# Fitting a helical minibinder to a helix-turn-helix protein

The starting design is an 85-residue minibinder that lays its first two helices against a helix-turn-helix domain-containing protein from Alphaproteobacteria.

Target sequence: MDLSDQAQHARKLPTREAATYLGIGASTLNKLRIFGGGPKFISIGTRVVYDPRDLDAWCAGKKRSSTSDVASAKEAA

Starting binder: SNNSSDLAEDLEDLEMALEQIRDFIEYYRRHGPPLRELFRRLLDTVRDIAQRAPSVHEIARILEDIDSRPGLSDEEIIRLVERIL

Here is the predicted structure of the unmutated complex.
């Protein structure tokens, strides 16, 4: 697979743009970064950016065929 | 600057930084002492917000000062963070 050049040219997204890309709020993405469960990110100094491919990979892991989940309800209790 | 959009964005980012701090404190109250790793993630997140939000600079500096002090207990860290609110 010869995709390395395309991956190197992908524009990285600051947190607000990454949140928009995901369809969630920036504060929600921040919570995922602090408490875990969010997409991979890149730290450059004090700035955080996201690779759209990492955002897509994270979304792929979230795909579900049902919105009800007995296991989640048990964990929340 | 004098751009009203910049002021509105700055105020949004300030509210977001304060929300992150409240959520961190609530996590401690619910789950017990915070891990130093979670505090550093909070610091990193507030630093990121501050990159474009001058109103968040003082909050970031307070968190940086807390992080620079070796030997603080988790309870001491939470008390210092609570004072930001």
């Amino acid at each position: 697979m010869d995709l390395s050049d395309q991956a190197q040219h992908a524009r990285k997204l600051p947190t607000r743009e990454a949140a928009t890309y995901l369809g969630i709020g920036a504060s929600t993405l921040n919570k995922l970064r602090i408490f875990g469960g969010g997409p991979k990110f890149i730290s450059i100094g004090t700035r955080v950016v996201y690779d759209p491919r990492d955002l897509d990979a994270w979304c792929a892991g979230k795909k579900r065929s049902s919105t009800s989940d007995v296991a989640s309800a048990k964990e929340a209790a | 600057s004098n751009n009203s959009s910049d002021l509105a964005e700055d105020l949004e980012d300030l509210e977001m930084a304060l929300e992150q701090i409240r959520d961190f404190i609530e996590y401690y109250r619910r789950h017990g002492p915070p891990l130093r790793e979670l505090f550093r993630r909070l610091l990193d997140t507030v630093r990121d917000i501050a990159q474009r939000a001058p109103s968040v600079h003082e909050i970031a500096r307070i968190l940086e000062d807390i992080d620079s002090r070796p030997g603080l207990s988790d309870e001491e860290i939470i008390r210092l963070v609570e004072r930001i609110l």

Binder helix 1 runs along the target helix spanning A26 to F35, where its E19 and D23 form salt bridges with target K31. Binder helix 2 crosses target I34 and reaches the loop and strand from T46 to V48. Both chains have an R47, so I name its owner each time.

Every structure and outcome here is computed, with a model's assessment of the interface standing in for a binding experiment. Each design adds edits to the template, meaning the best design so far, and is compared with it.

## Helix 2 and the target's loop

The first design combines Y27H, L42E and R52W. In the template, binder Y27 rests on target F35, L42 grazes target I34, and R52 lies against the like-charged target R16. The design is predicted to bind far worse, and the model cannot place it reliably. A smaller ring at 27, a charge near I34 or bulk at 52 could each be responsible.

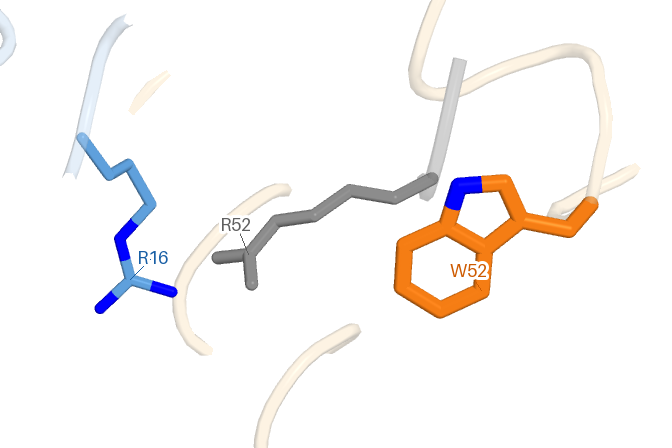
R52W beside target R16, with the variant laid onto the template's pose, the old side chain in gray, the new one in orange and the target in blue. Throughout, dashed lines are the polar contacts of just the one model drawn; a bond that most other predictions lack is treated as absent in the text.

Next come D44N, T45V and R47Q. Binder D44 brushes target T46, T45 sits on target N30 and I34, and binder R47 leans on T46. Together the edits are predicted to be neutral, so the template stays. N44 and Q47 keep the old contacts, while V45 also reaches target R33. Elsewhere, binder Q20 gains a hydrogen bond to the backbone of target S27 and L42 settles against I34, but Q51 loses its packing on T46. Gains and losses may simply cancel.

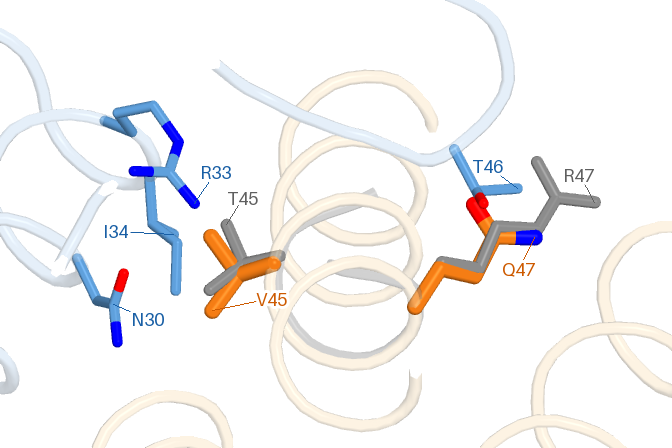
T45V and R47Q with target N30, R33, I34 and T46.

Another design carries M16F, R47H and D48T. Binder M16 covers target A26 and S27, and binder R47 touches target T46. D48 forms a salt bridge with target R33 and hydrogen bonds to T15 and the backbone of V48, while its own backbone pairs with that of T46. This design scores far below the template and has no dependable pose. Threonine is shorter than aspartate and uncharged, so it probably cannot sustain that network, though the two new rings may also fit poorly.

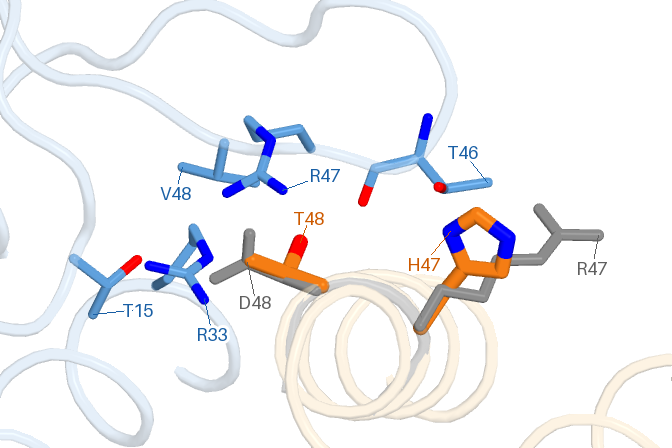
D48T and R47H, laid onto the template's pose, with target T15, R33, T46, R47 and V48.

## Around target N30 and I34

E9D, Q20K and D44E are tried together. Binder E9 and D44 only skim target R16 and T46, respectively, while Q20 lies against target N30. The combination is predicted to be strongly deleterious, leaving the binder's position uncertain. Lysine at 20 would bring a positive charge close to target K31, which is one plausible cause.

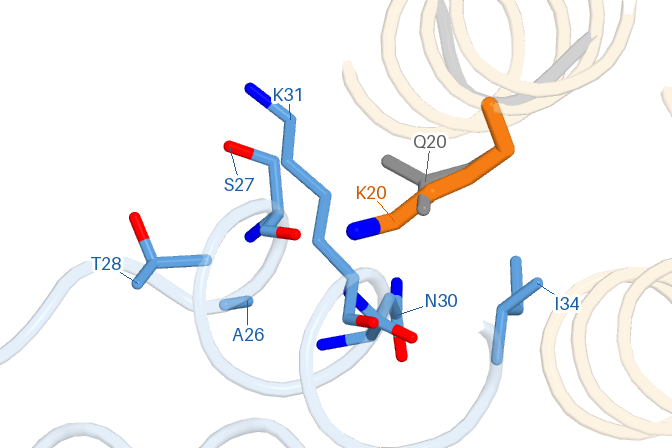
Q20K, laid onto the template's pose, with target A26, S27, T28, N30, K31 and I34.

The following design pairs E9D, at the fringe near target R16, with R41K. Binder R41 lies across target I34 and hydrogen bonds to its backbone. The pair ranks far worse, again without a trustworthy pose. Lysine keeps the charge but lacks arginine's reach and flat hydrogen-bonding tip, which may matter here. However, this design and the previous one share E9D, so that edit remains a suspect too.

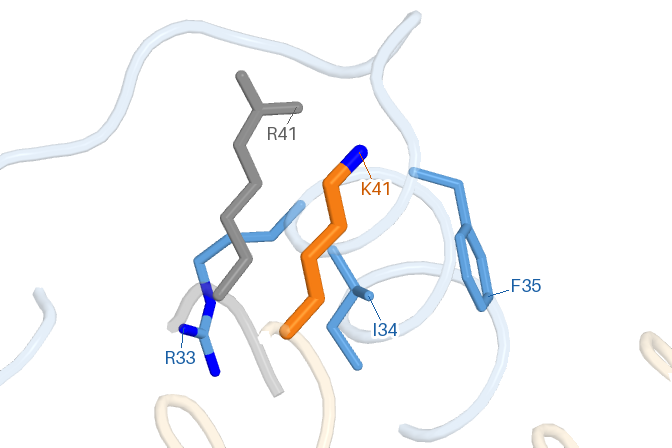
R41K with target R33, I34 and F35.

Now T45V is combined with Q51A and R52D. Binder T45 contacts target N30 and I34, Q51 hydrogen bonds to target T46 and touches target R47, and R52 sits by target R16. The design is predicted to bind better, and all three edits enter the template.

V45 adds contact with target R33, and A51 still touches target R47, though it gives up T46. D52 forms a salt bridge with target R47, which binder D48 now also rests against, and binder Q20 hydrogen bonds to the backbone of target S27. Trading a likely repulsion at 52 for an attraction is an appealing explanation, especially as T45V appeared earlier in a neutral design. Still, no edit is tested alone.

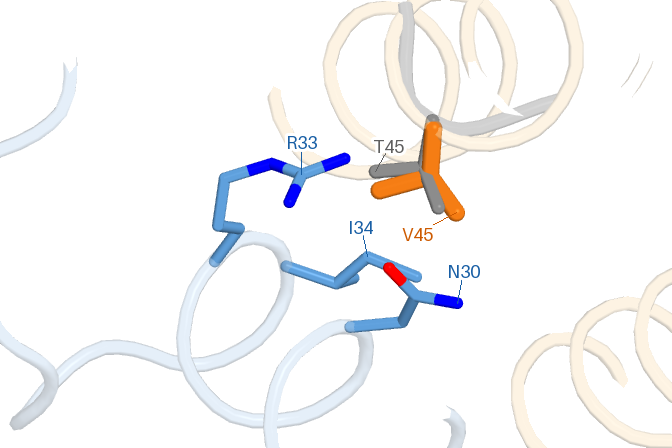
T45V with target N30, R33 and I34.

From this template, a design makes Q20R, D48K and D52E. Binder Q20 touches target S27 and N30, D48 holds its network around target R33, and D52 pairs with target R47. It scores far below the template, and no convincing pose emerges. The likeliest trouble is the positive charge added at 20 and 48, facing a surface already rich in lysine and arginine.

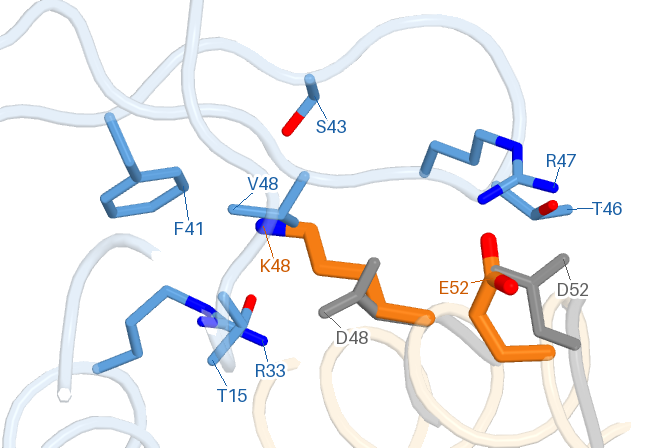
D48K and D52E, laid onto the template's pose, with target T15, R33, F41, S43, T46, R47 and V48.

D13W, R41V and V45W follow. In the template, binder D13 forms a salt bridge with target R16, R41 bonds to the backbone of target I34, and V45 nestles among N30, R33 and I34. Predicted binding is much worse, and the model finds no clear placement. The new side chains at 13 and 41 cannot reproduce those polar links, and tryptophan is probably too large for the space valine fills.

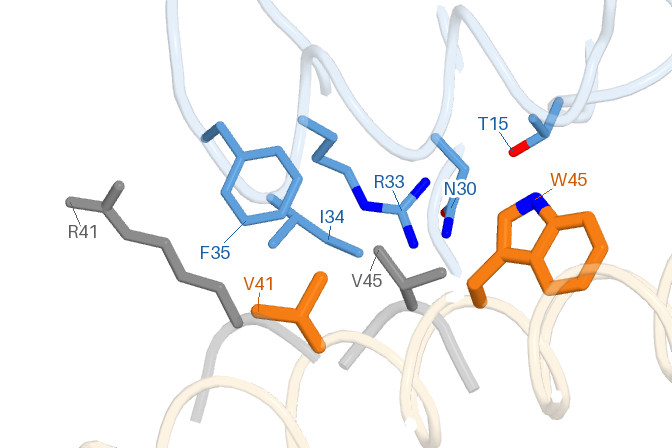
V45W and R41V with target T15, N30, R33, I34 and F35.

## The faces opposite target K31 and R33

E19K, Y27K and D48A change both helices. Binder E19 pairs with target K31, Y27 lies on target F35, and D48 links target T15, R33 and the strand. The set is predicted to be highly deleterious, with no settled pose. Each edit offers a possible reason: K19 faces a like charge, K27 removes an aromatic partner for F35, and A48 has no carboxylate.

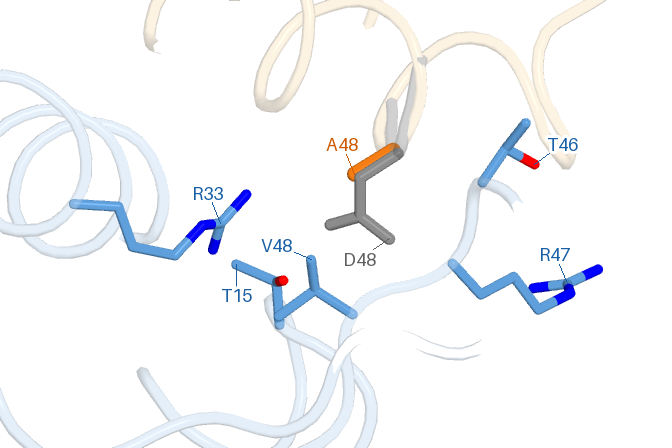
D48A, laid onto the template's pose, with target T15, R33, T46, R47 and V48.

The next pair is D23F and D48G, replacing the binder aspartates that form salt bridges with target K31 and R33. It ranks far worse than the template, although it does keep a pose. F23 lies against K31 and F35, and binder E19 and Q20 gain hydrogen bonds to target S27. But G48 only grazes target T46, and binder A51 loses touch with target R47. The new contacts on helix 1 apparently cannot repay the lost salt bridges and the loosened helix 2.

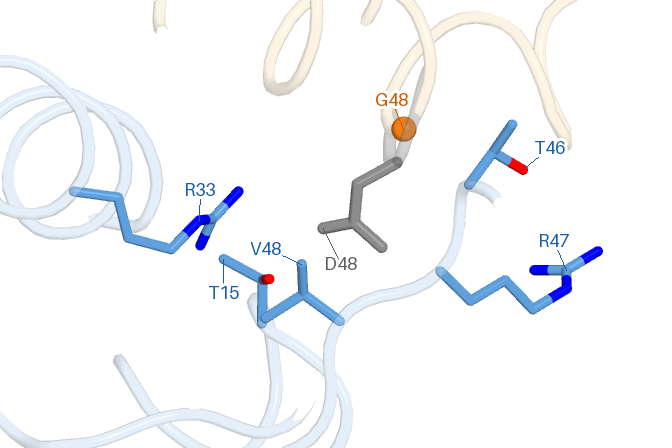
D48G with target T15, R33, T46, R47 and V48.

Q20Y arrives with R41M. Binder Q20 hydrogen bonds to the backbone of target S27 and contacts N30, while R41 bonds to the backbone of target I34. This design is predicted to bind far worse, and its pose is unresolved. Methionine could cover I34 but cannot donate the hydrogen bond, and tyrosine may crowd the target helix.

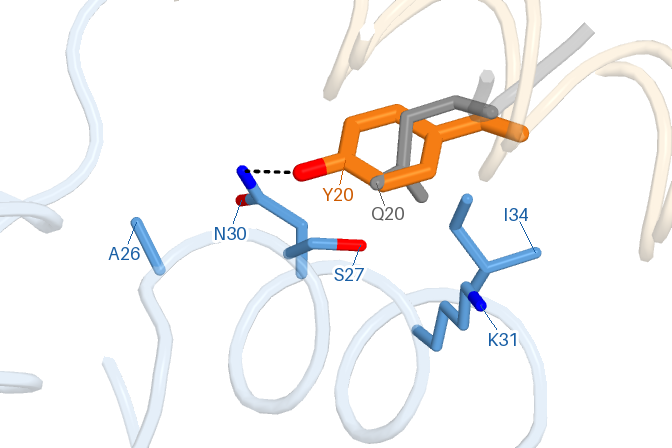
Q20Y with target A26, S27, N30, K31 and I34.

## Target R16 and the strand

Another design brings together E12D, M16G and D48N. Binder E12 has no lasting contact in the current template, M16 covers target A26 and S27, and D48 pairs with target R33. The result scores below the template, a milder drop than in the earlier designs that edit D48.

N48 hydrogen bonds to R33 and the backbone of target T46 and still touches V48, but the salt bridge and the bond to T15 are gone. G16 loses contact, D12 merely brushes target R16, and binder A51 leaves target R47, while Q20 picks up target I34. Asparagine's resemblance to aspartate may soften the loss, and some of the cost could come from putting glycine in a helix.

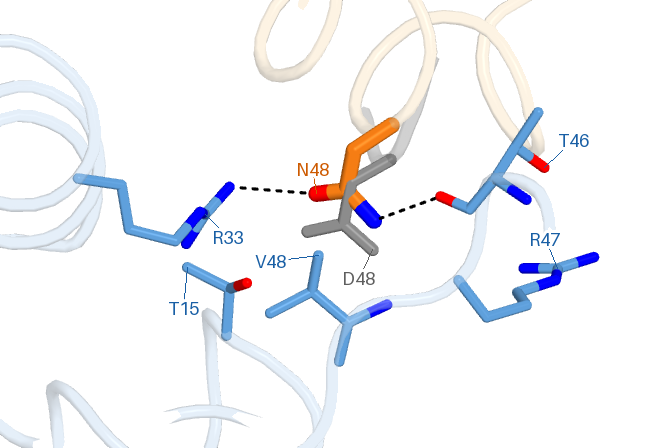
D48N with target T15, R33, T46, R47 and V48.

E12M and D52E change one binder residue with no regular partner and one that pairs with target R47. The prediction is neutral, and the template is kept. M12 makes no stable contact either. E52 preserves the salt bridge and lies against target R47, which now also pairs with binder D48. Either acid seems to serve at 52, suggesting that Q20R or D48K drove the earlier drop in the design containing D52E.

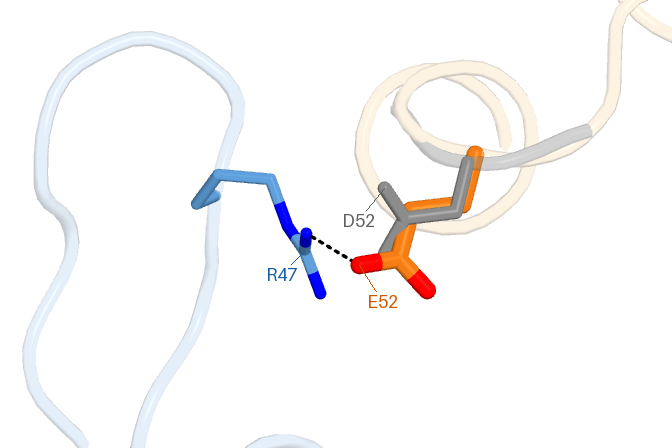
D52E with target R47.

D13K and D48P replace the binder's partners for target R16 and R33. They are predicted to be severely deleterious, and the model cannot seat the binder with confidence. Lysine probably repels R16. Proline lacks both the carboxylate and a backbone NH, and may distort helix 2.

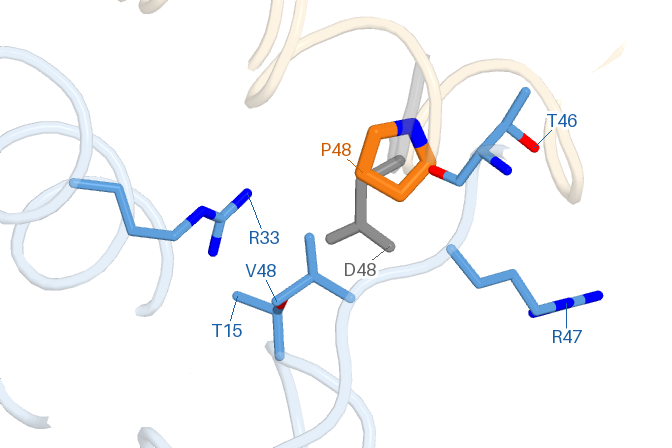
D48P, laid onto the template's pose, with target T15, R33, T46, R47 and V48.

E12M returns alongside R47K. Binder E12 is unengaged, and binder R47 leans on target T46. This design ranks about level with the template and is not carried forward. M12 remains out of steady contact, and K47 touches T46 much as arginine does. Since glutamine also keeps that contact, the position seems to need little more than a long side chain.

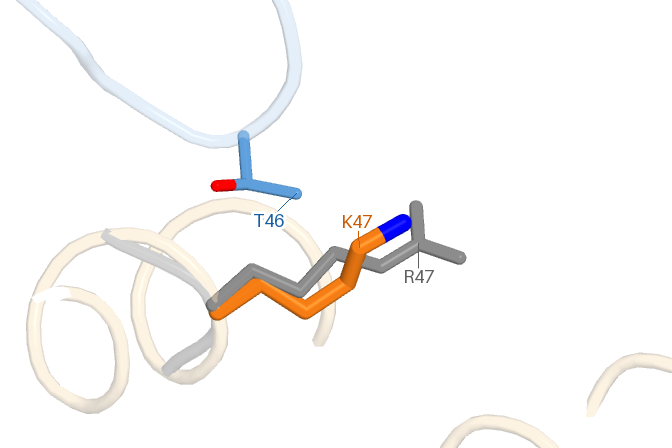
R47K with target T46.

## Helix 1 against the target helix

Q20H is paired with F39L. Binder Q20 contacts target N30 and bonds to the backbone of S27, while F39 has no persistent contact with the target. The pair is predicted to be beneficial and joins the template.

H20 fits against target S27, N30, K31 and I34, with its hydrogen bond now going to N30, and binder D23 gains contact with target F35. A compact, mostly uncharged ring may fill this spot without the charge of lysine and arginine or the length of tyrosine. L39 stays out of contact, but it could act through the binder's own packing, so histidine cannot take sole credit.

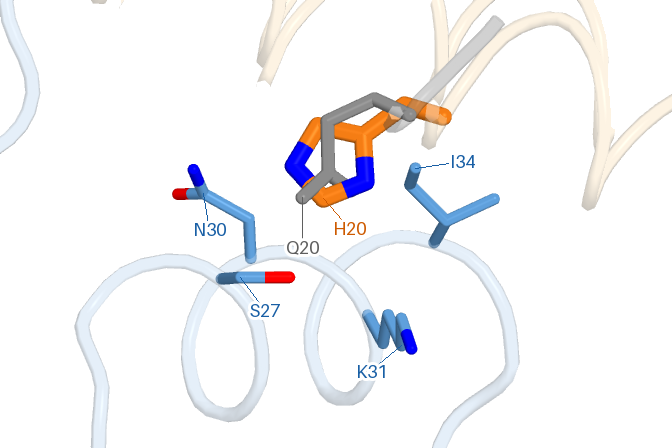
Q20H with target S27, N30, K31 and I34.

## What this target asks of a binder

The best design overall carries Q20H, F39L, T45V, Q51A and R52D. It is predicted to bind better than the start, and the model is confident in its interface.

Final binder: SNNSSDLAEDLEDLEMALEHIRDFIEYYRRHGPPLRELLRRLLDVVRDIAADAPSVHEIARILEDIDSRPGLSDEEIIRLVERIL

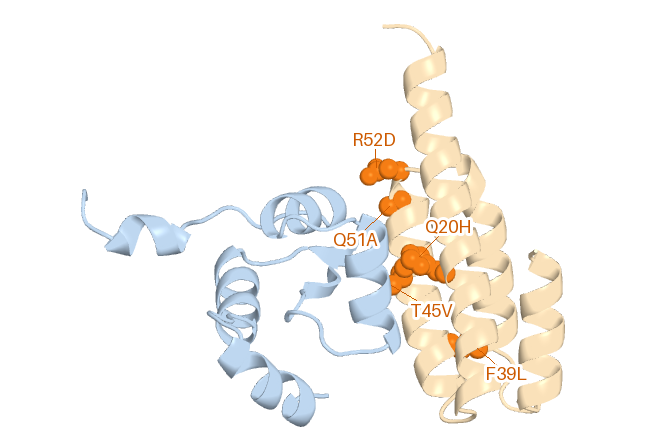
The final complex, with the target in pale blue, the binder in pale orange and the side chains that differ from the start as orange spheres.

The predictions favor acids facing the target's positive charges: binder D13 at R16, E19 and D23 at K31, D48 at R33, and aspartate or glutamate at 52 beside target R47. The case is strongest for D48, which also ties into target T15 and the strand. Every design that replaces it ranks worse, though always with other edits present.

Between the charges, the predictions favor close packing: binder M16 over target A26 and S27, histidine at 20 and a small branched residue at 45 around N30 and I34, and Y27 on F35. Arginine is favored at 41, where it bonds to the backbone of I34 and no design with a substitute holds up. Binder positions 12 and 47 look more forgiving, and alanine suffices at 51.

The changes to avoid, on this grouped evidence, are new positive charges at binder positions 13, 19, 20 and 48, large rings at 20 and 45, and the loss of the side chain at 16.